A lysine on a helix of deoxyribose-phosphate aldolase marks this site, offering both a positive charge and a long aliphatic stem. An alanine and a tyrosine follow it, and a glycine-containing loop lies nearby. The binder is a 68-residue helical miniprotein. All structures and outcomes here are computed, so the rankings reflect predictions rather than measured affinities.

Target: MNKAKLIDHTLLKPDSTKEQIDTIINEAKAYQFKSVCVNPTHVQYASEQLKGTDVLVCTVIGFPLGATTTAVKSYETKDAINNGAQEIDMVINIGALKDGRFDEVQNDIEAVVQAANGKTVKVIIETVLLTEKEKIKACQLSEAAGAHFVKTSTGFAGGGATVEDVKLMKDTVGDRLEVKASGGVRNLEDFNNMIEAGATRIGASAGVQIIQGLESNTDY

Starting binder: QPPSVEDAPALYELYKKEYGPKVAADFAAALNDYLKNGSEDLYKRFLDSVSPETAEKMLKAFREFVNQ

Computed backbone of the complex, before any changes:
């Protein structure tokens, strides 16, 4: 029943300062969150500051657009792992999915899974941009590629997690993959609703407010 | 009442203002490691990372907390 261990405590704004990164690191240590989730440029620093603790470092790959090349996603993943990342949140090639280029989408995810070298890979499908059929297909391709989670949202495309999407994603992958809900989880009620819908990880900037049973104004 | 890992957030919030967020977080993490794993490794590193005056106060606080 440690709700904090379901939270990836997140700061992904492009203008994040060291002081802001320190704040989320210190909060994750004190509240015992599962991880901090930060952009790749902060991974080595976060890993150094969390050494000896059980708080993981999570980072993002091909983020937020999913539109870089597979070779670059693979290199970015290897670099993040070398710098101390322990979990990887990648964005699928959304355009390839909409074109029905399913082998390309699956191969892109497989490359990241291989580069992660046994570390957890979560695949952001960007639900706000997908139809129901595309959400189902993205989850199936993520499973076939050997990913560990499917994740709802980057937080940068105009929509976040919904109970409906989390249920759909969990129904699609069953017990074979886990689901991460991210974007718009601002309080304990939102948190509980996503867990009830089938999420086993929550990406949130409001982790402290969630644990304290308070309200946050943040979008992520 | 025996101390638990859930007391660490309260200690962080209590000490954050006086000692700053980093010192408070490192103290909370060290206490949590002790209560969960029986280890003093983070605690010893914490004491080495702060001034002698802060170390003395935090050692007293640690002993009081774990011996409740």
């Amino acid at each position: 029943m440690n709700k904090a261990k379901l939270i990836d405590h997140t700061l992904l704004k492009p203008d994040s300062t060291k002081e802001q990164i320190d704040t989320i690191i210190n909060e994750a240590k004190a509240y015992q969150f599962k991880s901090v989730c930060v952009n790749p440029t902060h991974v080595q620093y976060a890993s150094e500051q969390l050494k000896g603790t059980d708080v993981l470092v999570c980072t993002v790959i091909g983020f937020p657009l999913g539109a870089t090349t597979t070779a670059v996603k693979s290199y970015e993943t290897k670099d993040a792992i070398n710098n101390g990342a322990q979990e990887i949140d990648m964005v699928i090639n959304i355009g390839a999915l909409k074109d029905g280029r399913f082998d390309e989408v699956q191969n892109d995810i497989e490359a990241v899974v291989q580069a992660a070298n046994g570390k957890t890979v979560k695949v952001i499908i960007e639900t706000v941009l997908l139809t129901e059929k595309e959400k189902i297909k993205a989850c199936q391709l993520s499973e076939a590629a050997g990913a560990h989670f499917v994740k709802t949202s980057t937080g940068f495309a105009g929509g976040g997690a919904t109970v409906e999407d989390v249920k759909l994603m969990k129904d699609t992958v069953g017990d074979r993959l886990e689901v991460k809900a991210s974007g718009g989880v601002r309080n304990l009620e939102d948190f509980n609703n996503m867990i009830e819908a089938g999420a086993t990880r929550i990406g949130a900037s409001a982790g402290v407010q969630i644990i304290q049973g308070l309200e946050s104004n943040t979008d992520y | 009442q025996p101390p638990s890992v859930e007391d660490a957030p309260a200690l962080y919030e209590l000490y954050k203002k006086e000692y700053g967020p980093k010192v408070a977080a490192d103290f909370a993490a060290a206490l949590n490691d002790y209560l969960k794993n029986g280890s003093e490794d983070l605690y010893k590193r914490f004491l080495d990372s702060v001034s002698p005056e802060t170390a003395e106060k935090m050692l007293k606080a640690f002993r009081e907390f774990v011996n409740q």

Each trial edits the template, meaning the best binder so far, and is compared with it. Edits carry forward only when the variant ranks better.

## Trial 1: R45D

Binder R45, on helix 3, hydrogen-bonds to the backbone of target K51. Reversing its charge with R45D ranks worse. No reliable pose emerges, but aspartate presumably lacks both the reach and the donor group for that bond.

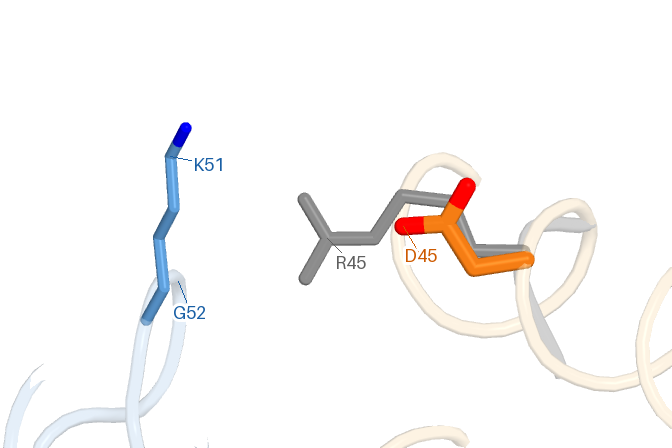
R45D beside target K51 and G52, with the old side chain gray, the new one orange and target residues blue. Only one of the repeated predictions is pictured each time, with dashes for its possible hydrogen bonds; only those that persist from model to model count as bonds in the text.

## Trial 2: L14K

L14K replaces a helix 1 leucine that has no consistent contact with the target. Predicted binding is stronger, and the edit joins the template. The lysine makes no lasting contact either, so the interface does not explain the gain.

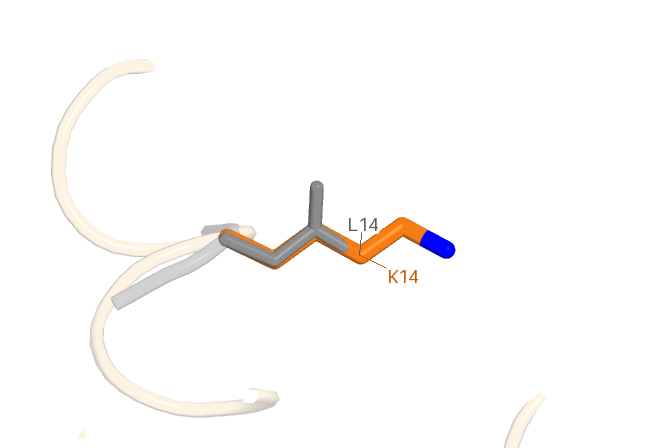
L14K, with no target residue near enough to draw.

## Trial 3: L42I

Binder L42, on helix 3, rests against target G52 and T53. Swapping in its isomer, L42I, is predicted to diminish binding greatly. Isoleucine only grazes G52, while binder A29 loses target K29 and binder R45 loses its backbone bond. Branching nearer the main chain probably spoils the fit against the loop.

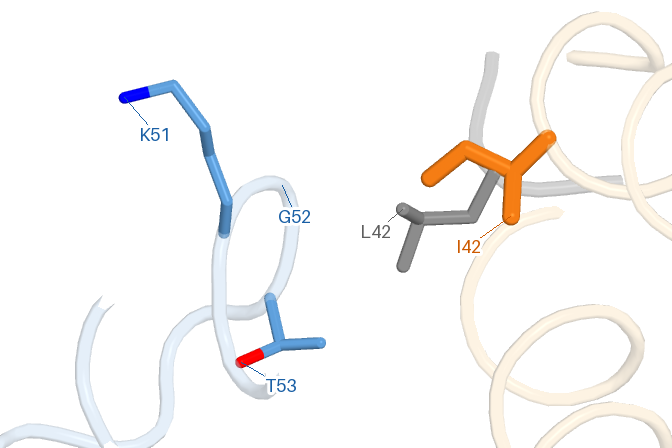
L42I with target K51, G52 and T53.

## Trial 4: P9W

P9W enlarges a helix 1 proline that lies against target Y31. The variant ranks worse. Tryptophan keeps Y31 and reaches target I211, so the extra contact apparently fails to repay the added bulk or the loss of proline's rigidity.

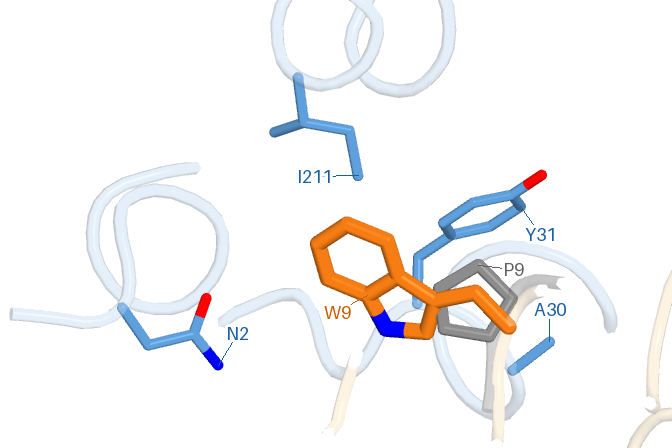
P9W with target N2, A30, Y31 and I211.

## Trial 5: D26T

On helix 2, binder D26 forms a salt bridge with target K29, the site's lysine. With D26T, predicted binding is far weaker. The binder cannot be placed reliably, suggesting that the charge pair helps anchor it.

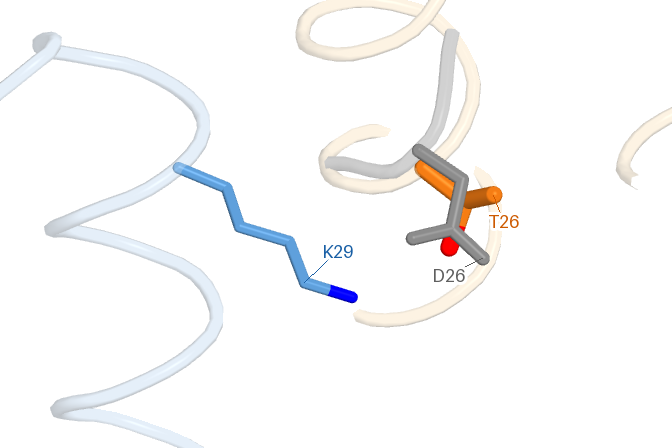
D26T beside target K29.

## Trial 6: A8V

A8V enlarges a helix 1 alanine that just brushes target A30. It ranks better and is kept. Valine's contact is still marginal, but binder N32 gains a hydrogen bond to the backbone of target K29, perhaps through a small shift in seating.

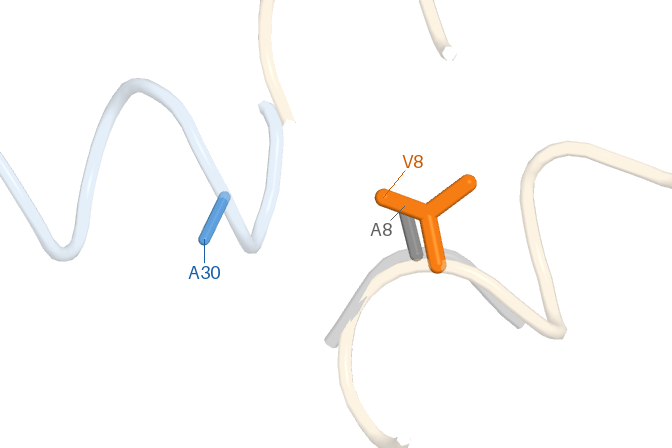
A8V beside target A30.

## Trial 7: P9D and E13D

Binder P9 leans on target Y31, and binder E13 hydrogen-bonds to the same tyrosine. Together, P9D and E13D are predicted to diminish binding. The pose changes, with D9 skimming target Q114 and binder D13 finding no regular partner. Losing hold of Y31 is a likely cause, though the edits cannot be separated.

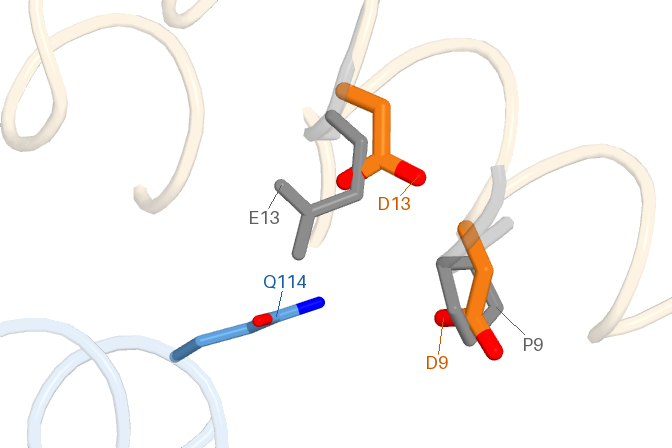
P9D and E13D with target Q114, the old binder laid onto the new pose.

## Trial 8: L42Q

L42Q puts a polar side chain where leucine meets target G52 and T53. Predicted binding is weaker. Glutamine hydrogen-bonds to the G52 backbone, and binder K36 gains contact with target Q32, but these seem a poor exchange for leucine's nonpolar fit.

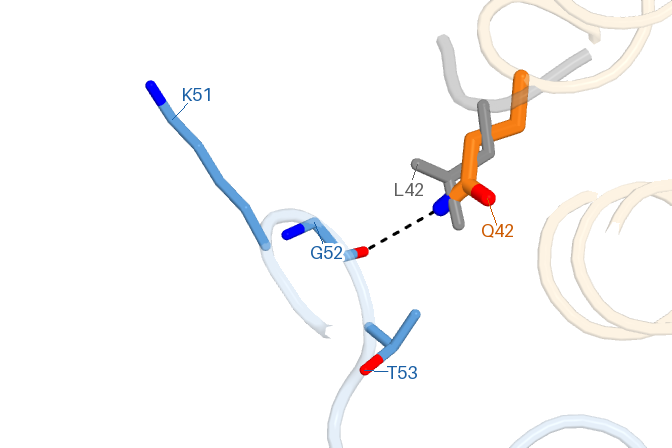
L42Q with target K51, G52 and T53.

## Trial 9: P21V

Binder P21, early in helix 2, lightly touches target N26. P21V ranks far worse. There is no dependable pose to interpret, although a beta-branched residue may suit the start of this helix poorly.

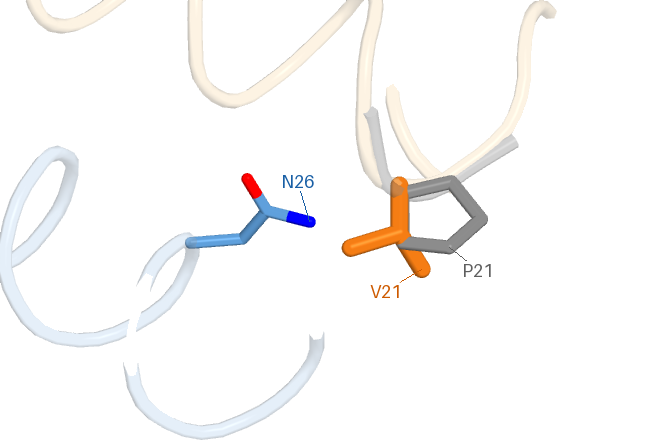
P21V beside target N26.

## Trial 10: P9Y and R45Y

P9Y replaces the proline against target Y31, and R45Y replaces an arginine that, in this template's model, only brushes target K51 and G52. Predicted binding is much weaker. Binder Y9 contacts target Y31 and I211, while binder Y45 disengages. Binder A29 loses target K29, and binder N32 moves its backbone bond from K29 to target A30. The rings may jointly unseat helix 2.

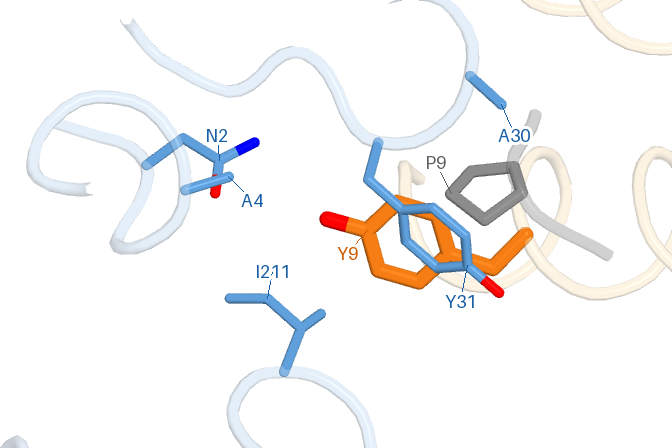
P9Y with target N2, A4, A30, Y31 and I211.

## Trial 11: P21S

P21S puts a small polar residue where proline skims target N26. The ranking is essentially unchanged, so the template keeps proline. Serine hydrogen-bonds to N26, but may gain little over the bonds both groups could make with water.

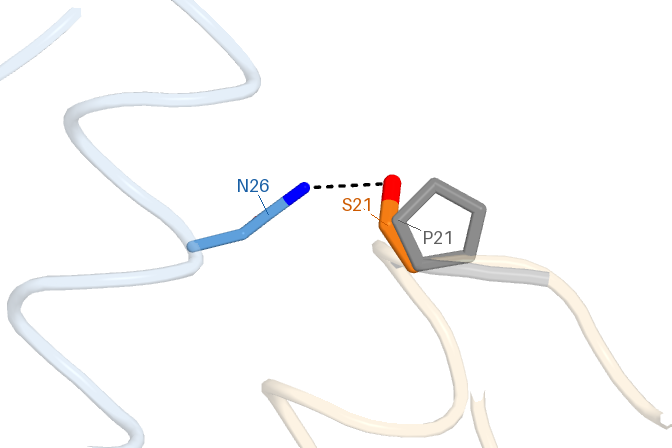
P21S beside target N26.

## Trial 12: P21L and K36N

P21L changes the same proline by target N26, while K36N removes a helix 2 lysine that pairs with target D54 and sits near the like charge of target K5. The combination ranks worse. Leucine meets target T23, and asparagine hydrogen-bonds to target Q32. The lost salt bridge may outweigh any relief from repulsion, but either edit could be responsible.

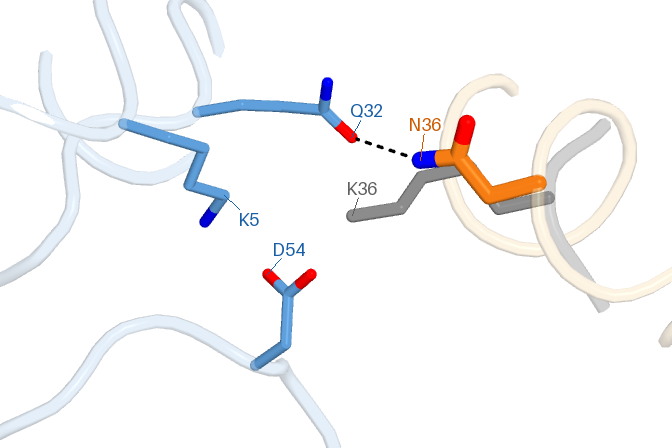
K36N with target K5, Q32 and D54.

## Trial 13: D33Q

D33Q neutralizes a helix 2 aspartate with no persistent target partner. The edit is predicted to boost binding and enters the template. Glutamine only just reaches target G52, so the benefit may instead come from its greater helix propensity or the removal of a negative charge.

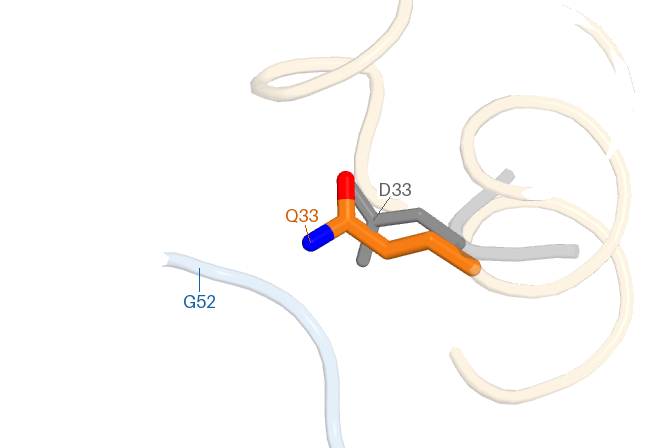
D33Q beside target G52.

## Trial 14: Y12F and K22Y

Binder Y12, on helix 1, covers target A30 and Y31, and binder K22, on helix 2, lies near the like-charged target K29. Y12F with K22Y leaves predicted binding about level, and neither is kept. Phenylalanine preserves the packing, and the new tyrosine rests on and hydrogen-bonds to target D22, but binder A25 loses target K29. Gains and losses may cancel.

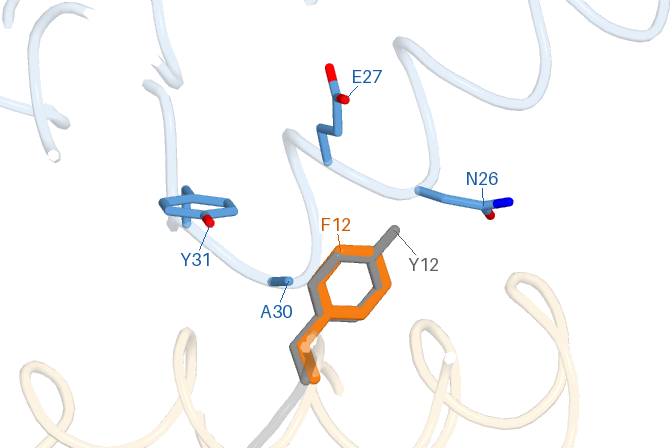
Y12F with target N26, E27, A30 and Y31.

## Trial 15: V8A and R45H

V8A restores alanine at the marginal contact with target A30, and R45H replaces the arginine bonded here to the backbone of target K51. This variant ranks far worse. Alanine still brushes A30, histidine holds no contact, and binder N32 loses its bond to target K29. That bond arrived with A8V, so both edits plausibly contribute.

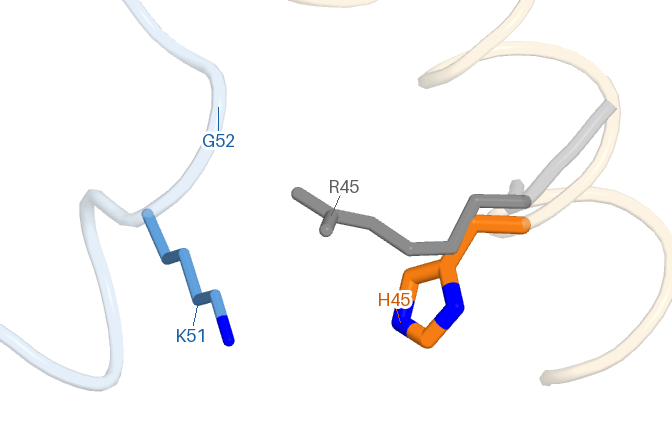
R45H with target K51 and G52.

## Trial 16: A25G and L59A

A25G removes a helix 2 methyl group lying against target N26 and K29, and L59A trims a helix 4 leucine with no regular target contact. Predicted binding is stronger, and both carry forward. Glycine scarcely meets N26 and K29, and binder A59 stays unengaged. Binder Y12 trades target Y31 for N26 and E27, while binder K22 gains a hydrogen bond to target Q49. Glycine may let the helices settle differently, but neither edit is tested alone.

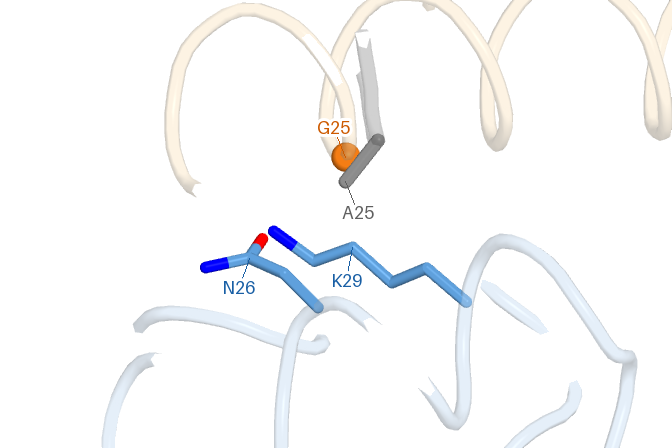
A25G with target N26 and K29.

## Trial 17: A28M

Binder A28, on helix 2, sits against target A30. Lengthening it with A28M is predicted to diminish binding sharply. Methionine retains A30, and binder V8 and P9 pick up target Y31 and Q212 respectively. However, binder Y12 loses target E27, and binder E13 loses its bond to Y31. The bulk probably displaces helix 1.

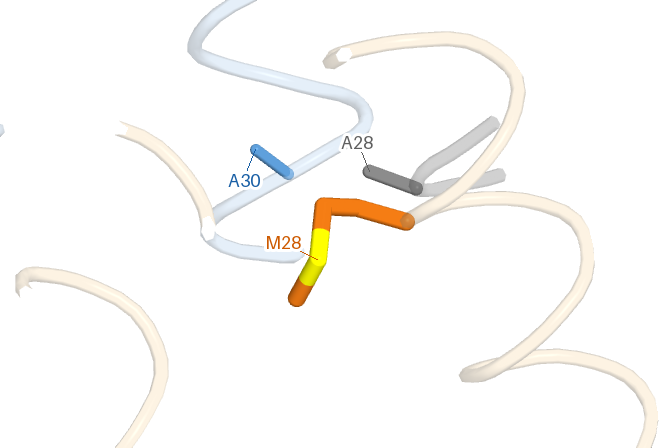
A28M beside target A30.

## Trial 18: Y12H

Y12H changes the ring that now spans target N26, E27 and A30. It ranks much worse. Histidine keeps only A30, although the backbone of binder P21 gains a hydrogen bond to target N26. The smaller, more polar ring likely covers too little of the target helix.

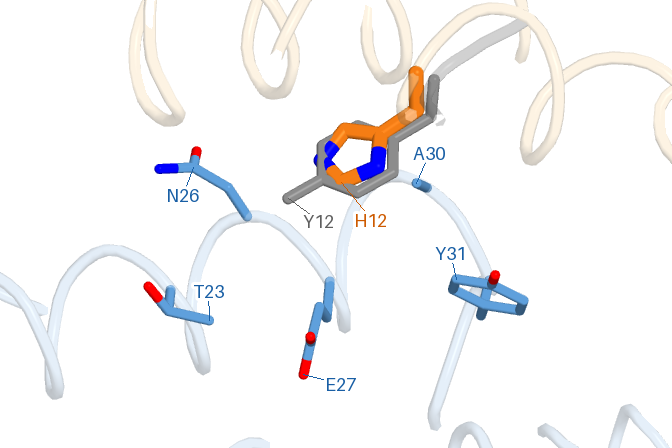
Y12H with target T23, N26, E27, A30 and Y31.

## The final design

The best design carries A8V, L14K, A25G, D33Q and L59A. It ranks far better than the start, and its interface is predicted with confidence.

Final binder: QPPSVEDVPALYEKYKKEYGPKVAGDFAAALNQYLKNGSEDLYKRFLDSVSPETAEKMAKAFREFVNQ

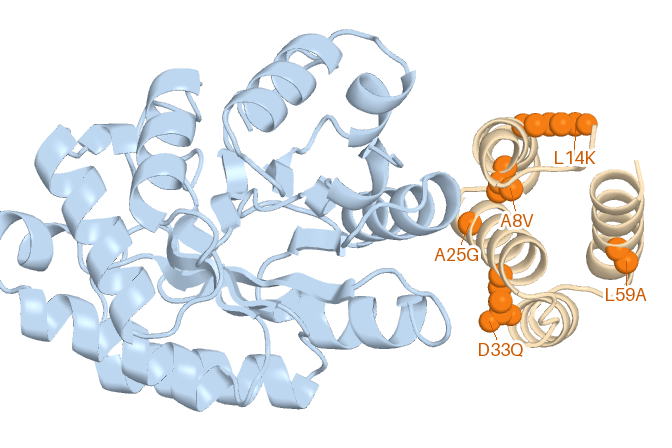
The whole final complex, with the target pale blue, the binder pale orange and side chains that differ from the start as orange spheres.

Along the target helix, the predictions favor an acidic binder D26 opposite target K29, a small A28 against target A30, and a large aromatic ring at binder position 12, where phenylalanine appears tolerated in a paired edit. Target Y31 is best served by the binder's compact P9 and hydrogen-bonding E13. Binder A29 and N32 add packing and a backbone bond at K29.

At the target loop, they favor binder L42 against G52, a long donor such as R45 for the backbone of target K51, and probably a positive K36 opposite target D54. Elsewhere on the binder they prefer V8, K14, Q33 and the G25 and A59 pair, with proline or serine at position 21.

They argue against bulk at binder positions 9 and 28, beta-branched residues at 21 and 42, histidine at 12, and removing the charge at 26. An added contact alone is no assurance of stronger predicted binding, especially when it costs an existing one.